A nanobody against a Pseudoalteromonas DUF7668 domain-containing protein

The starting design is a 116-residue nanobody that meets its target, a DUF7668 domain-containing protein from Pseudoalteromonas, with all three CDRs and part of its framework. All structures here, and the effect of every substitution, are computed predictions rather than measurements.

Target: MDAIKDIENEHPIASHWRPIIKRAVDAFSQNDFGLSTPIENIKPIPVDIALANKSYVSDYGEVLISLPEDTWETSCARWMGDYWQIIVDLFTENEGRSDLVLNGRVMVKNGNISLEIGLIYVP

Starting design: EVQLVESGGGLVQAGGSLRLSCAASGSIASILVMGWYRQAPGKQRVVVASISSRGSTKYSNSVKGRFTISRDNAKNTVYLQMNSLKPEDTAVYYCWLYNERNELYWGQGTQVTVSS

Structure prediction before any mutation:
């Protein structure tokens, strides 16, 4: 599924973005909210975002797990005019589908994808 | 371009109450979540409570049942009602705001001190 530039509607997350997002969440599942080892196509996470996410997930009281394929059925992207906002449903060890989402931005420049990690929170 | 101003902090006896306010001003994009973090001396900043644009609230286990977060959308203001205060609630309380442009803003903080 290709990325869709539609300011009116949400769409599924583009298929070629999914591995990049999954790699970020895999790091978070290992309690690495700052991406201590850089991941290609992901911008460095600002320290205050990383600390906020670590604190929020710790207080939520569950353990994040790797994204299952089920997340792509409900996670979405919306074109905002010059970037895509993404909202990714997160999963936890004891809950499966959790109340947590990961917010972020995807920008494409000269065919290159840049993922900006945002806040993890309950919408 | 967004400014957050906290108020309502101070010194209170254990068992007492305080109400914190945080007003957002400036160029405000669509807000996804607002809330409160706190930082005790020598500790990391930790979540206290948050409220989403849809009204979902989240509380840390240490404050659940004692603190209530609420929001006045017309004033872009979030409140934290803190009841049954304990000495371990002593901290600088920071208002924060996260918007749909992936921007996170923090206030300057307001001191809350709970004496035994």
């Amino acid at each position: 599924m290709d990325a869709i530039k539609d300011i009116e509607n949400e769409h599924p997350i583009a298929s070629h973005w999914r591995p990049i997002i999954k790699r970020a969440v895999d790091a978070f599942s290992q309690n690495d909210f700052g991406l201590s080892t850089p991941i290609e196509n992901i911008k460095p996470i600002p320290v205050d975002i990383a600390l906020a996410n670590k604190s929020y997930v710790s207080d939520y009281g569950e353990v994040l797990i790797s994204l299952p394929e089920d997340t792509w059925e409900t996670s979405c992207a919306r074109w905002m005019g010059d970037y895509w906002q993404i909202i990714v449903d997160l999963f936890t060890e004891n809950e499966g589908r959790s109340d947590l989402v990961l917010n972020g931005r995807v920008m494409v420049k000269n065919g290159n994808i840049s993922l900006e990690i945002g806040l993890i929170y309950v919408p | 371009e967004v400014q957050l101003v906290e108020s309502g902090g101070g010194l209170v006896q254990a068992g007492g109450s305080l109400r914190l306010s945080c007003a957002a001003s400036g160029s405000i994009a669509s807000i996804l979540v607002m809330g409160w973090y706190r930082q005790a001396p020598g500790k990391q900043r930790v979540v206290v409570a948050s409220i989403s644009s849809r009204g979902s609230t989240k509380y840390s286990n240490s404050v659940k049942g004692r603190f209530t977060i609420s929001r006045d959308n017309a004033k872009n203001t979030v409140y934290l009602q803190m009841n049954s205060l304990k000495p371990e609630d002593t901290a600088v309380y920071y208002c924060w705001l996260y918007n749909e442009r992936n921007e996170l803003y923090w206030g300057q903080g307001t001191q809350v001190t709970v004496s035994s």

Residues are numbered sequentially along each chain, not by an antibody scheme. The binder's CDR3 lies across the target's strands, where binder W96 and Y98 meet target L119. CDR1 touches target L119 and Y121, while CDR2 reaches the terminal P123 and helical residues Y56, D59 and Y60. The framework leans against target D48, A52 and S55. Each mutant is compared with the parent sequence, meaning the best design so far.

1. R101E reverses a charge in CDR3, where the arginine makes a backbone hydrogen bond to target R105 and sits near its like charge. Predicted binding is essentially unchanged, and the parent sequence stays. The glutamate keeps the backbone bond and adds a hydrogen bond to target Y83, so the repulsion it relieves probably costs little.

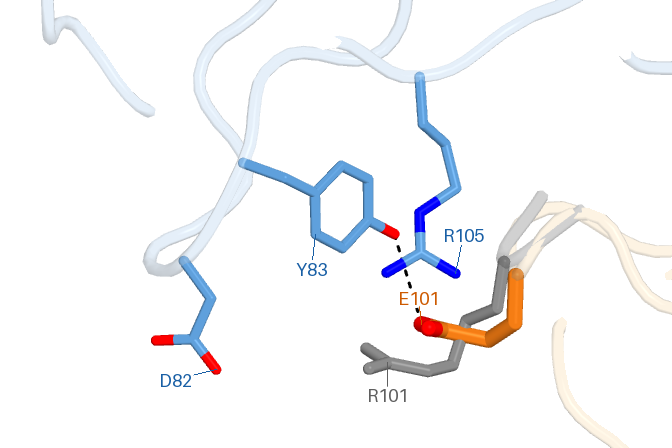
R101E near target D82, Y83 and R105, with the old side chain gray, the new one orange and target residues blue. These views use one predicted model apiece and draw its polar contacts as dashes; only those that persist from model to model count as bonds in the text.

2. V33D puts an acid in CDR1, in place of a valine resting against target L119 and Y121. This mutant is expected to be a far weaker binder and is dropped. It has no reliable modelled placement, but a likely cause is the cost of stripping water from a charge beside hydrophobic side chains.

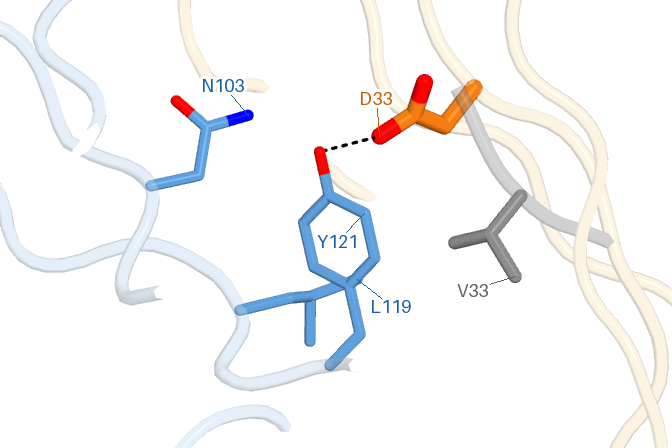
V33D with target N103, L119 and Y121.

3. N102M replaces a CDR3 asparagine that touches target R105 and hydrogen bonds to the backbone of target I117. The mutant is predicted to bind about as well as the parent sequence, which is retained. Methionine lies against target G104, R105 and E116, perhaps offsetting the loss of that bond and of the salt bridge from binder K58 to target D59.

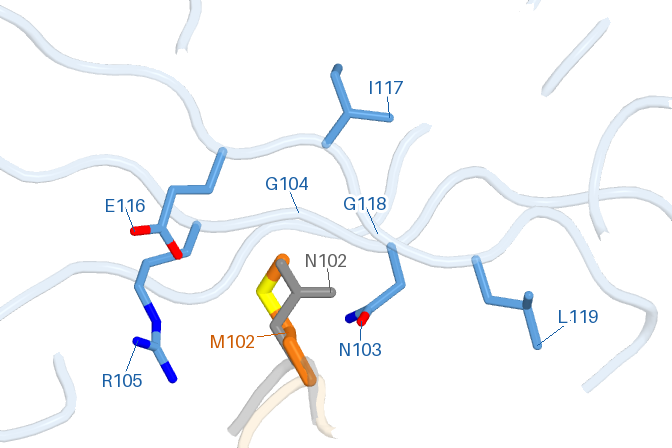
N102M with target N103 to R105 and E116 to L119.

4. T57I changes a CDR2 threonine that has no consistent contact with the target. The substitution is predicted to boost binding, and it enters the parent sequence. Isoleucine makes no consistent contact either, and the salt bridge from binder K58 to target D59 disappears, so the contacts do not explain the gain. An effect on the shape of CDR2 is one possibility.

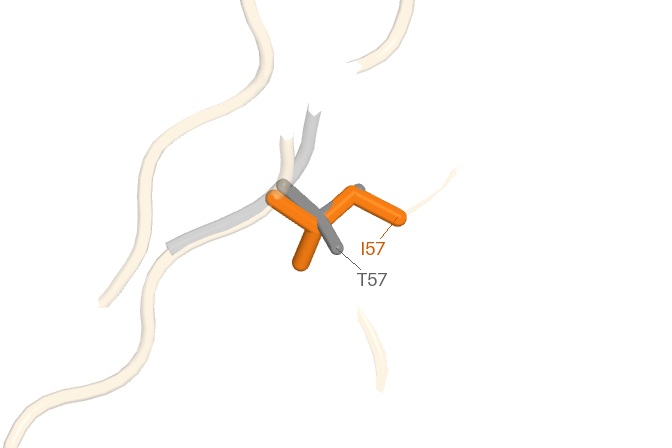
T57I, with no target residue close enough to be drawn.

5. R101E now goes into the I57 background, where the arginine still bonds through its backbone to target R105. Predicted binding again holds level, and the substitution is left out. The backbone bond survives, while binder K58 shifts from target Y60 to V122. Charge at position 101 seems to matter little.

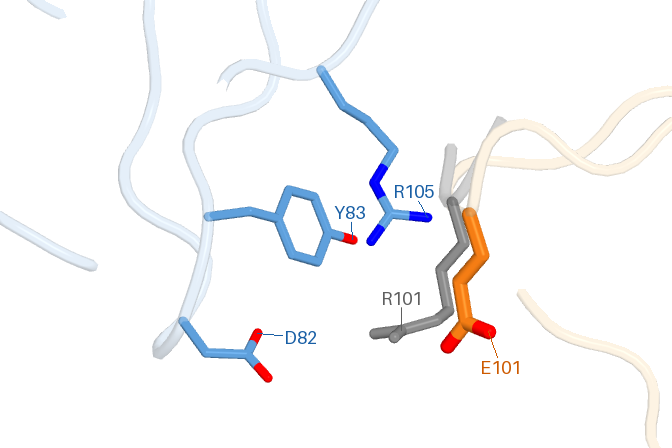
R101E in the I57 background, with target D82, Y83 and R105.

6. V33L enlarges the CDR1 side chain that now touches target Y121. The mutant is neither a better nor a poorer predicted binder, so valine stays. Leucine keeps the contact and binder S52 also reaches that tyrosine, but framework residues Y37 and V47 lose hydrogen bonds to target A52 and S55. The extra bulk may simply trade one set of contacts for another.

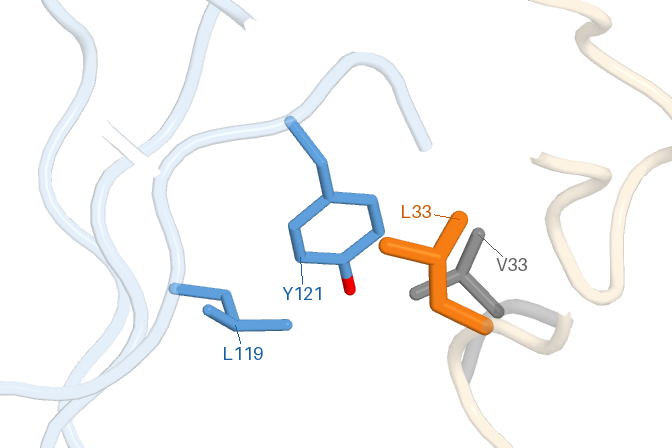
V33L with target L119 and Y121.

7. L32M alters the neighboring CDR1 leucine, which only grazes target Q85, N103 and Y121. No real change in binding is predicted, and the parent sequence stands. The flexible methionine settles against target Y121, but binder Y98 loses its hydrogen bond to target N103, and the two effects may cancel.

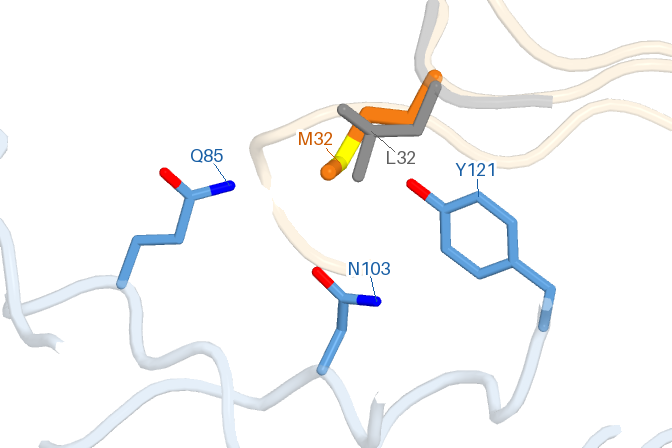
L32M with target Q85, N103 and Y121.

8. S52N lengthens a small CDR2 residue that lies against target P123. The mutant is predicted to bind worse and is set aside. Asparagine hydrogen bonds to the backbone of that proline, but binder S56 loses its own bond there and binder R54 loses contact. The larger side chain probably displaces its neighbors from the end of the target chain.

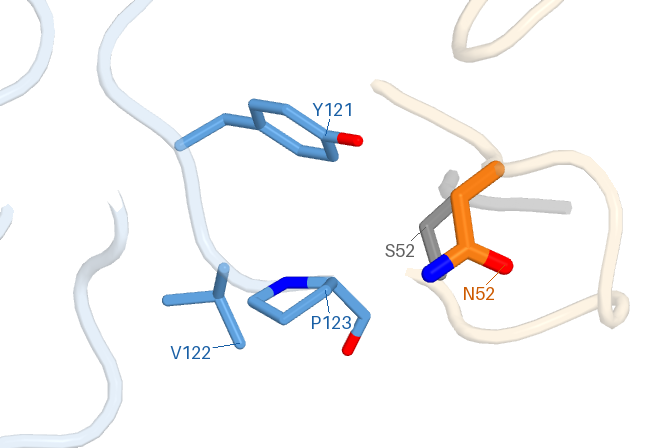
S52N with target Y121, V122 and P123.

9. R101F puts an aromatic ring in place of the CDR3 arginine beside target R105. This is predicted to diminish binding, so it is not kept. The backbone bond persists and binder V33, S52 and Y98 gain contacts, but framework Y37 and V47 lose their hydrogen bonds to the target helix. The rigid ring may shift the binder's seating, although V33L loses the same bonds without a penalty.

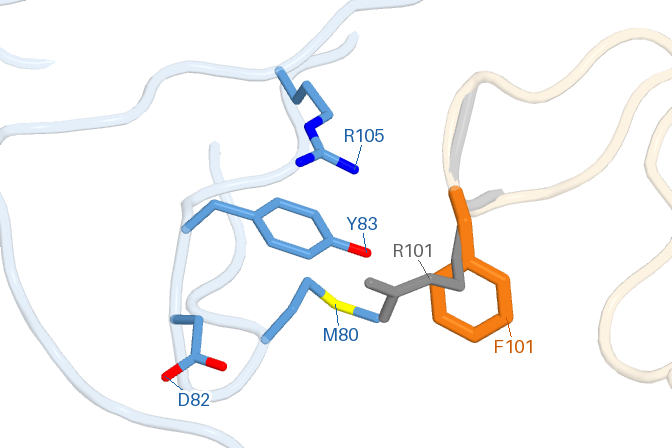
R101F with target M80, D82, Y83 and R105.

10. R54V shortens and neutralizes a CDR2 residue that contacts target P123. The mutant is expected to bind much like the parent sequence and is not adopted. Valine only brushes the proline, while binder K58 regains its salt bridge to target D59 and binder S60 hydrogen bonds to the same aspartate. The arginine's contact appears dispensable, or at least easily compensated.

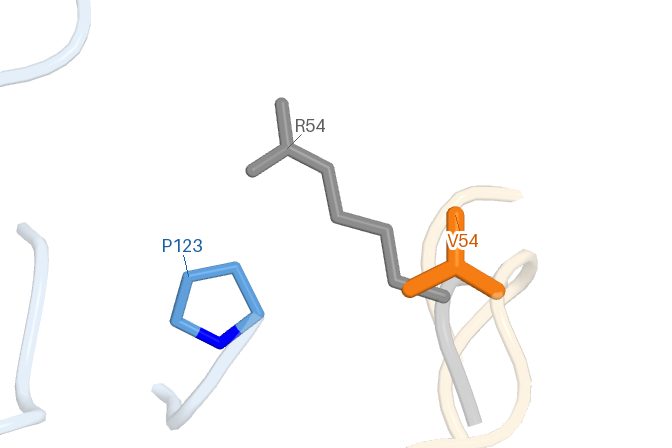
R54V with target P123.

11. Y98W enlarges a CDR3 tyrosine that lies against target N103, G118 and L119, hydrogen bonding to N103 and the L119 backbone. The result is a much poorer predicted binder, and tyrosine stays. Tryptophan touches target I49, G118 and L119 but makes neither bond, and binder N102 loses its bond to target I117. The site seems to need tyrosine's particular combination of ring size and hydroxyl.

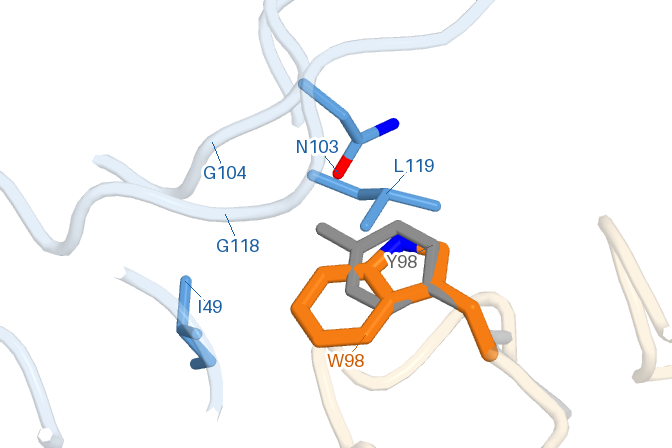
Y98W with target I49, N103, G104, G118 and L119.

12. V33P introduces proline where the CDR1 valine meets target Y121. Binding is predicted to be far worse, and the mutant is discarded. Proline still touches the tyrosine, but binder Y98 and N102 lose their hydrogen bonds to target N103 and I117, despite new salt bridges elsewhere. With its constrained backbone and no amide hydrogen, proline may distort the structure supporting CDR3.

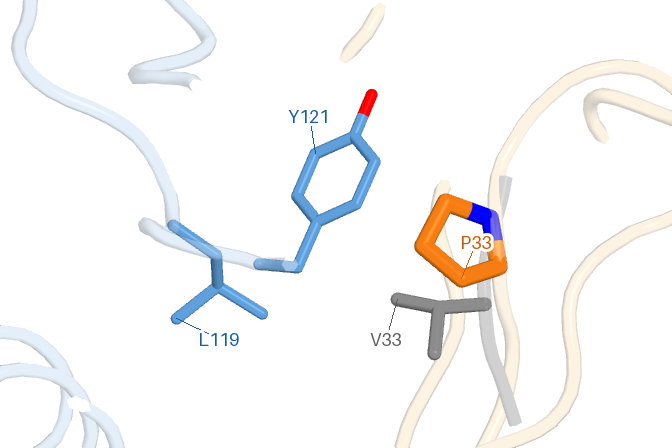
V33P with target L119 and Y121.

13. V33A trims the same valine, next to target Y121, down to a methyl group. This mutant is expected to be a stronger binder and becomes the parent sequence, carrying V33A/T57I. Alanine keeps the contact and no others change, so the reason is not evident. A small nonpolar side chain may let the surfaces fit more easily without constraining the backbone.

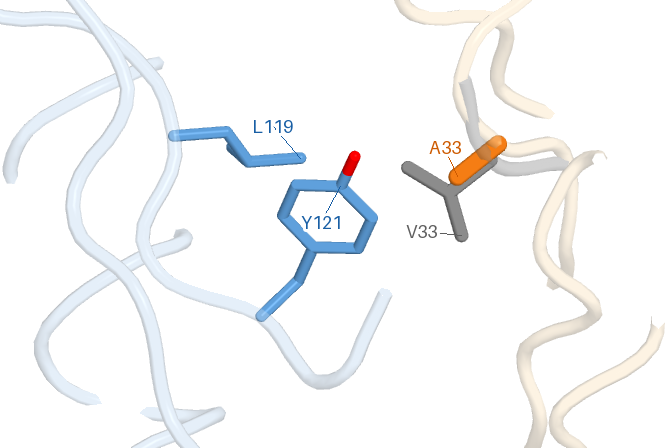
V33A with target L119 and Y121.

14. A33E swaps that alanine, which touches target Y121, for a longer acidic residue. The substitution is predicted to diminish binding, so alanine remains. Glutamate still reaches the tyrosine but finds no salt bridge, and binder V47 loses contact with target Y56. As with aspartate, an unpaired charge probably suits this hydrophobic patch poorly.

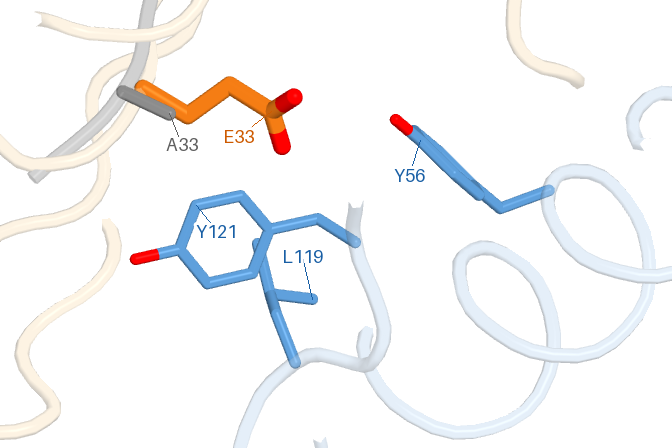
A33E with target Y56, L119 and Y121.

15. R101A removes most of the CDR3 arginine, which in this parent sequence only skims target Y83 and R105. Predicted binding is about the same, and arginine is retained. Alanine makes the backbone hydrogen bond to target R105, suggesting that this position contributes through its main chain, even though not every side chain is tolerated.

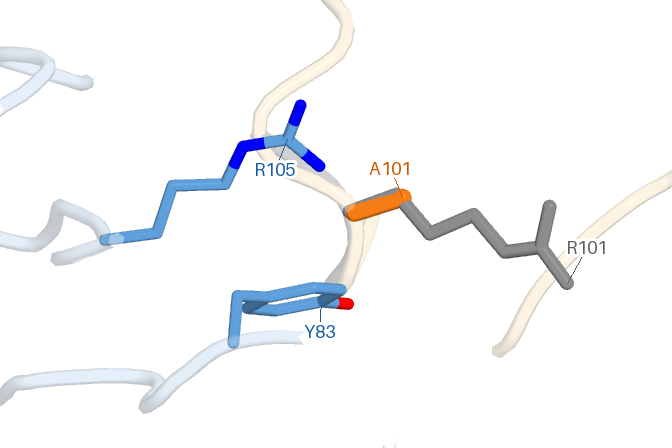
R101A with target Y83 and R105.

16. K58Y replaces a CDR2 lysine lying along target Y56 and Y60. The mutant is a better predicted binder and takes over as the parent sequence. Tyrosine nestles among target Y56, D59, Y60 and V122, hydrogen bonding to the D59 side chain and the backbone of D59 and Y60. Binder Y98 also gains contact with target Y121, while binder R54 leaves target P123. A ring with a polar tip likely suits this aromatic and acidic site better than lysine, whose salt bridge comes and goes.

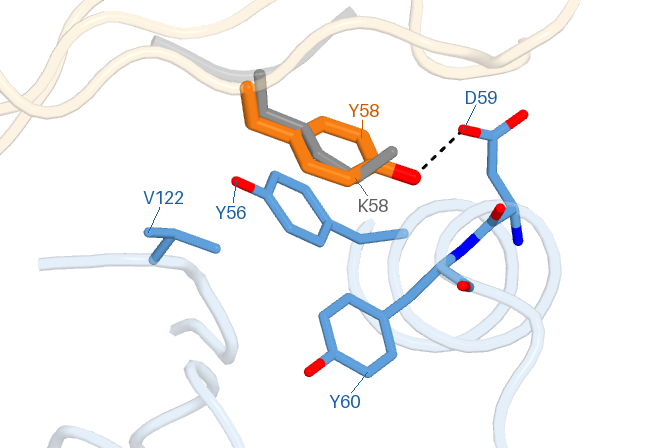
K58Y with target Y56, D59, Y60 and V122.

17. Y98R puts a flexible positive side chain in place of the CDR3 tyrosine, which bonds to target N103 and L119 and also touches G118 and Y121. The mutant is predicted to bind far worse and is rejected. No dependable binding arrangement emerges, so its contacts cannot be read. Like tryptophan, arginine presumably cannot reproduce the tyrosine's fit and hydrogen bonds together.

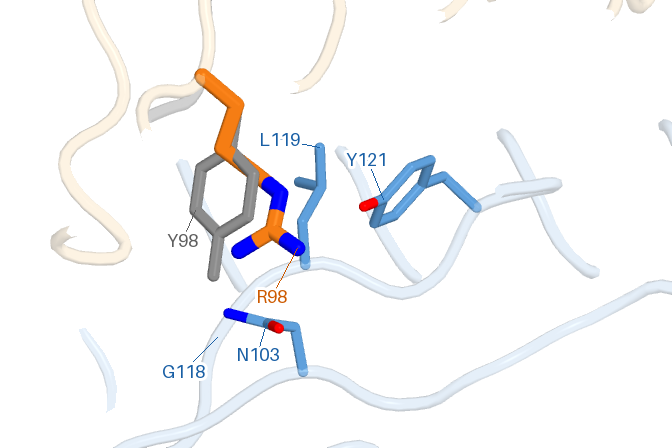
Y98R laid onto the parent sequence's pose, with target N103, G118, L119 and Y121.

18. L104R brings a positive charge to a CDR3 position where leucine rests against target D48 and I49. This is expected to be a weaker binder, and leucine is kept. Arginine forms a salt bridge with target D48 and touches P46 and I49. However, binder A33 leaves target Y121, and framework Y37 and V47 lose their hydrogen bonds to the helix. The exposed ion pair probably does not repay the altered fit.

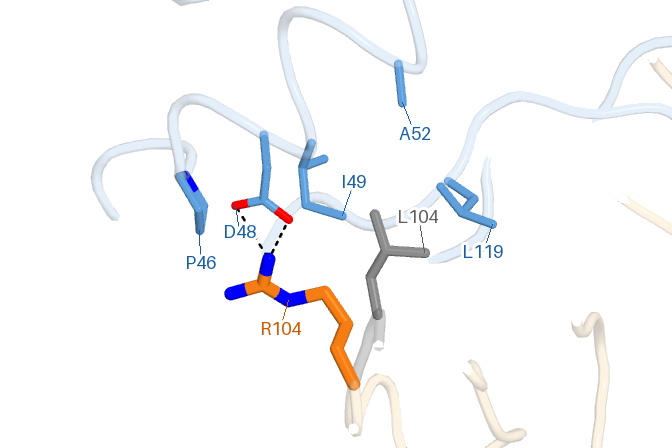
L104R with target P46, D48, I49, A52 and L119.

The best design overall is V33A/T57I/K58Y. It is predicted to bind far better than the starting design, and its interface is modelled with confidence.

Final design: EVQLVESGGGLVQAGGSLRLSCAASGSIASILAMGWYRQAPGKQRVVVASISSRGSIYYSNSVKGRFTISRDNAKNTVYLQMNSLKPEDTAVYYCWLYNERNELYWGQGTQVTVSS

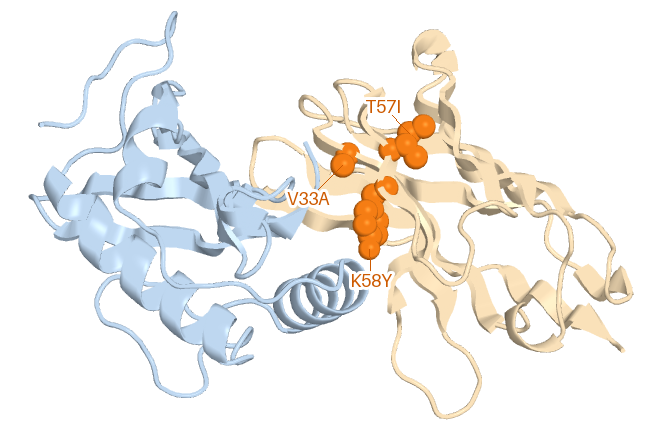
The final complex, with the target pale blue, the binder pale orange and the side chains that differ from the start as orange spheres.

For this target, the predictions favor a tyrosine at binder position 98, lying over target G118 and L119 and hydrogen bonding to N103 and the L119 backbone. They favor another tyrosine at binder position 58, among target Y56, D59, Y60 and V122. Binder position 33 does best with a small nonpolar alanine against target Y121, position 52 with a compact serine by target P123, and position 104 with leucine against target I49. Isoleucine is favored at binder position 57 despite making no consistent contact. Binder W96 and the framework residues Y37, V47 and W106 complete the modelled interface, though they are untested.

Binder positions 32, 54, 101 and 102 accept some change with no predicted gain. The predictions argue against acids or proline at binder position 33, tryptophan or arginine at 98, asparagine at 52, phenylalanine at 101 and arginine at 104. A new hydrogen bond or salt bridge is not enough to improve predicted binding when it comes at the expense of the surrounding fit.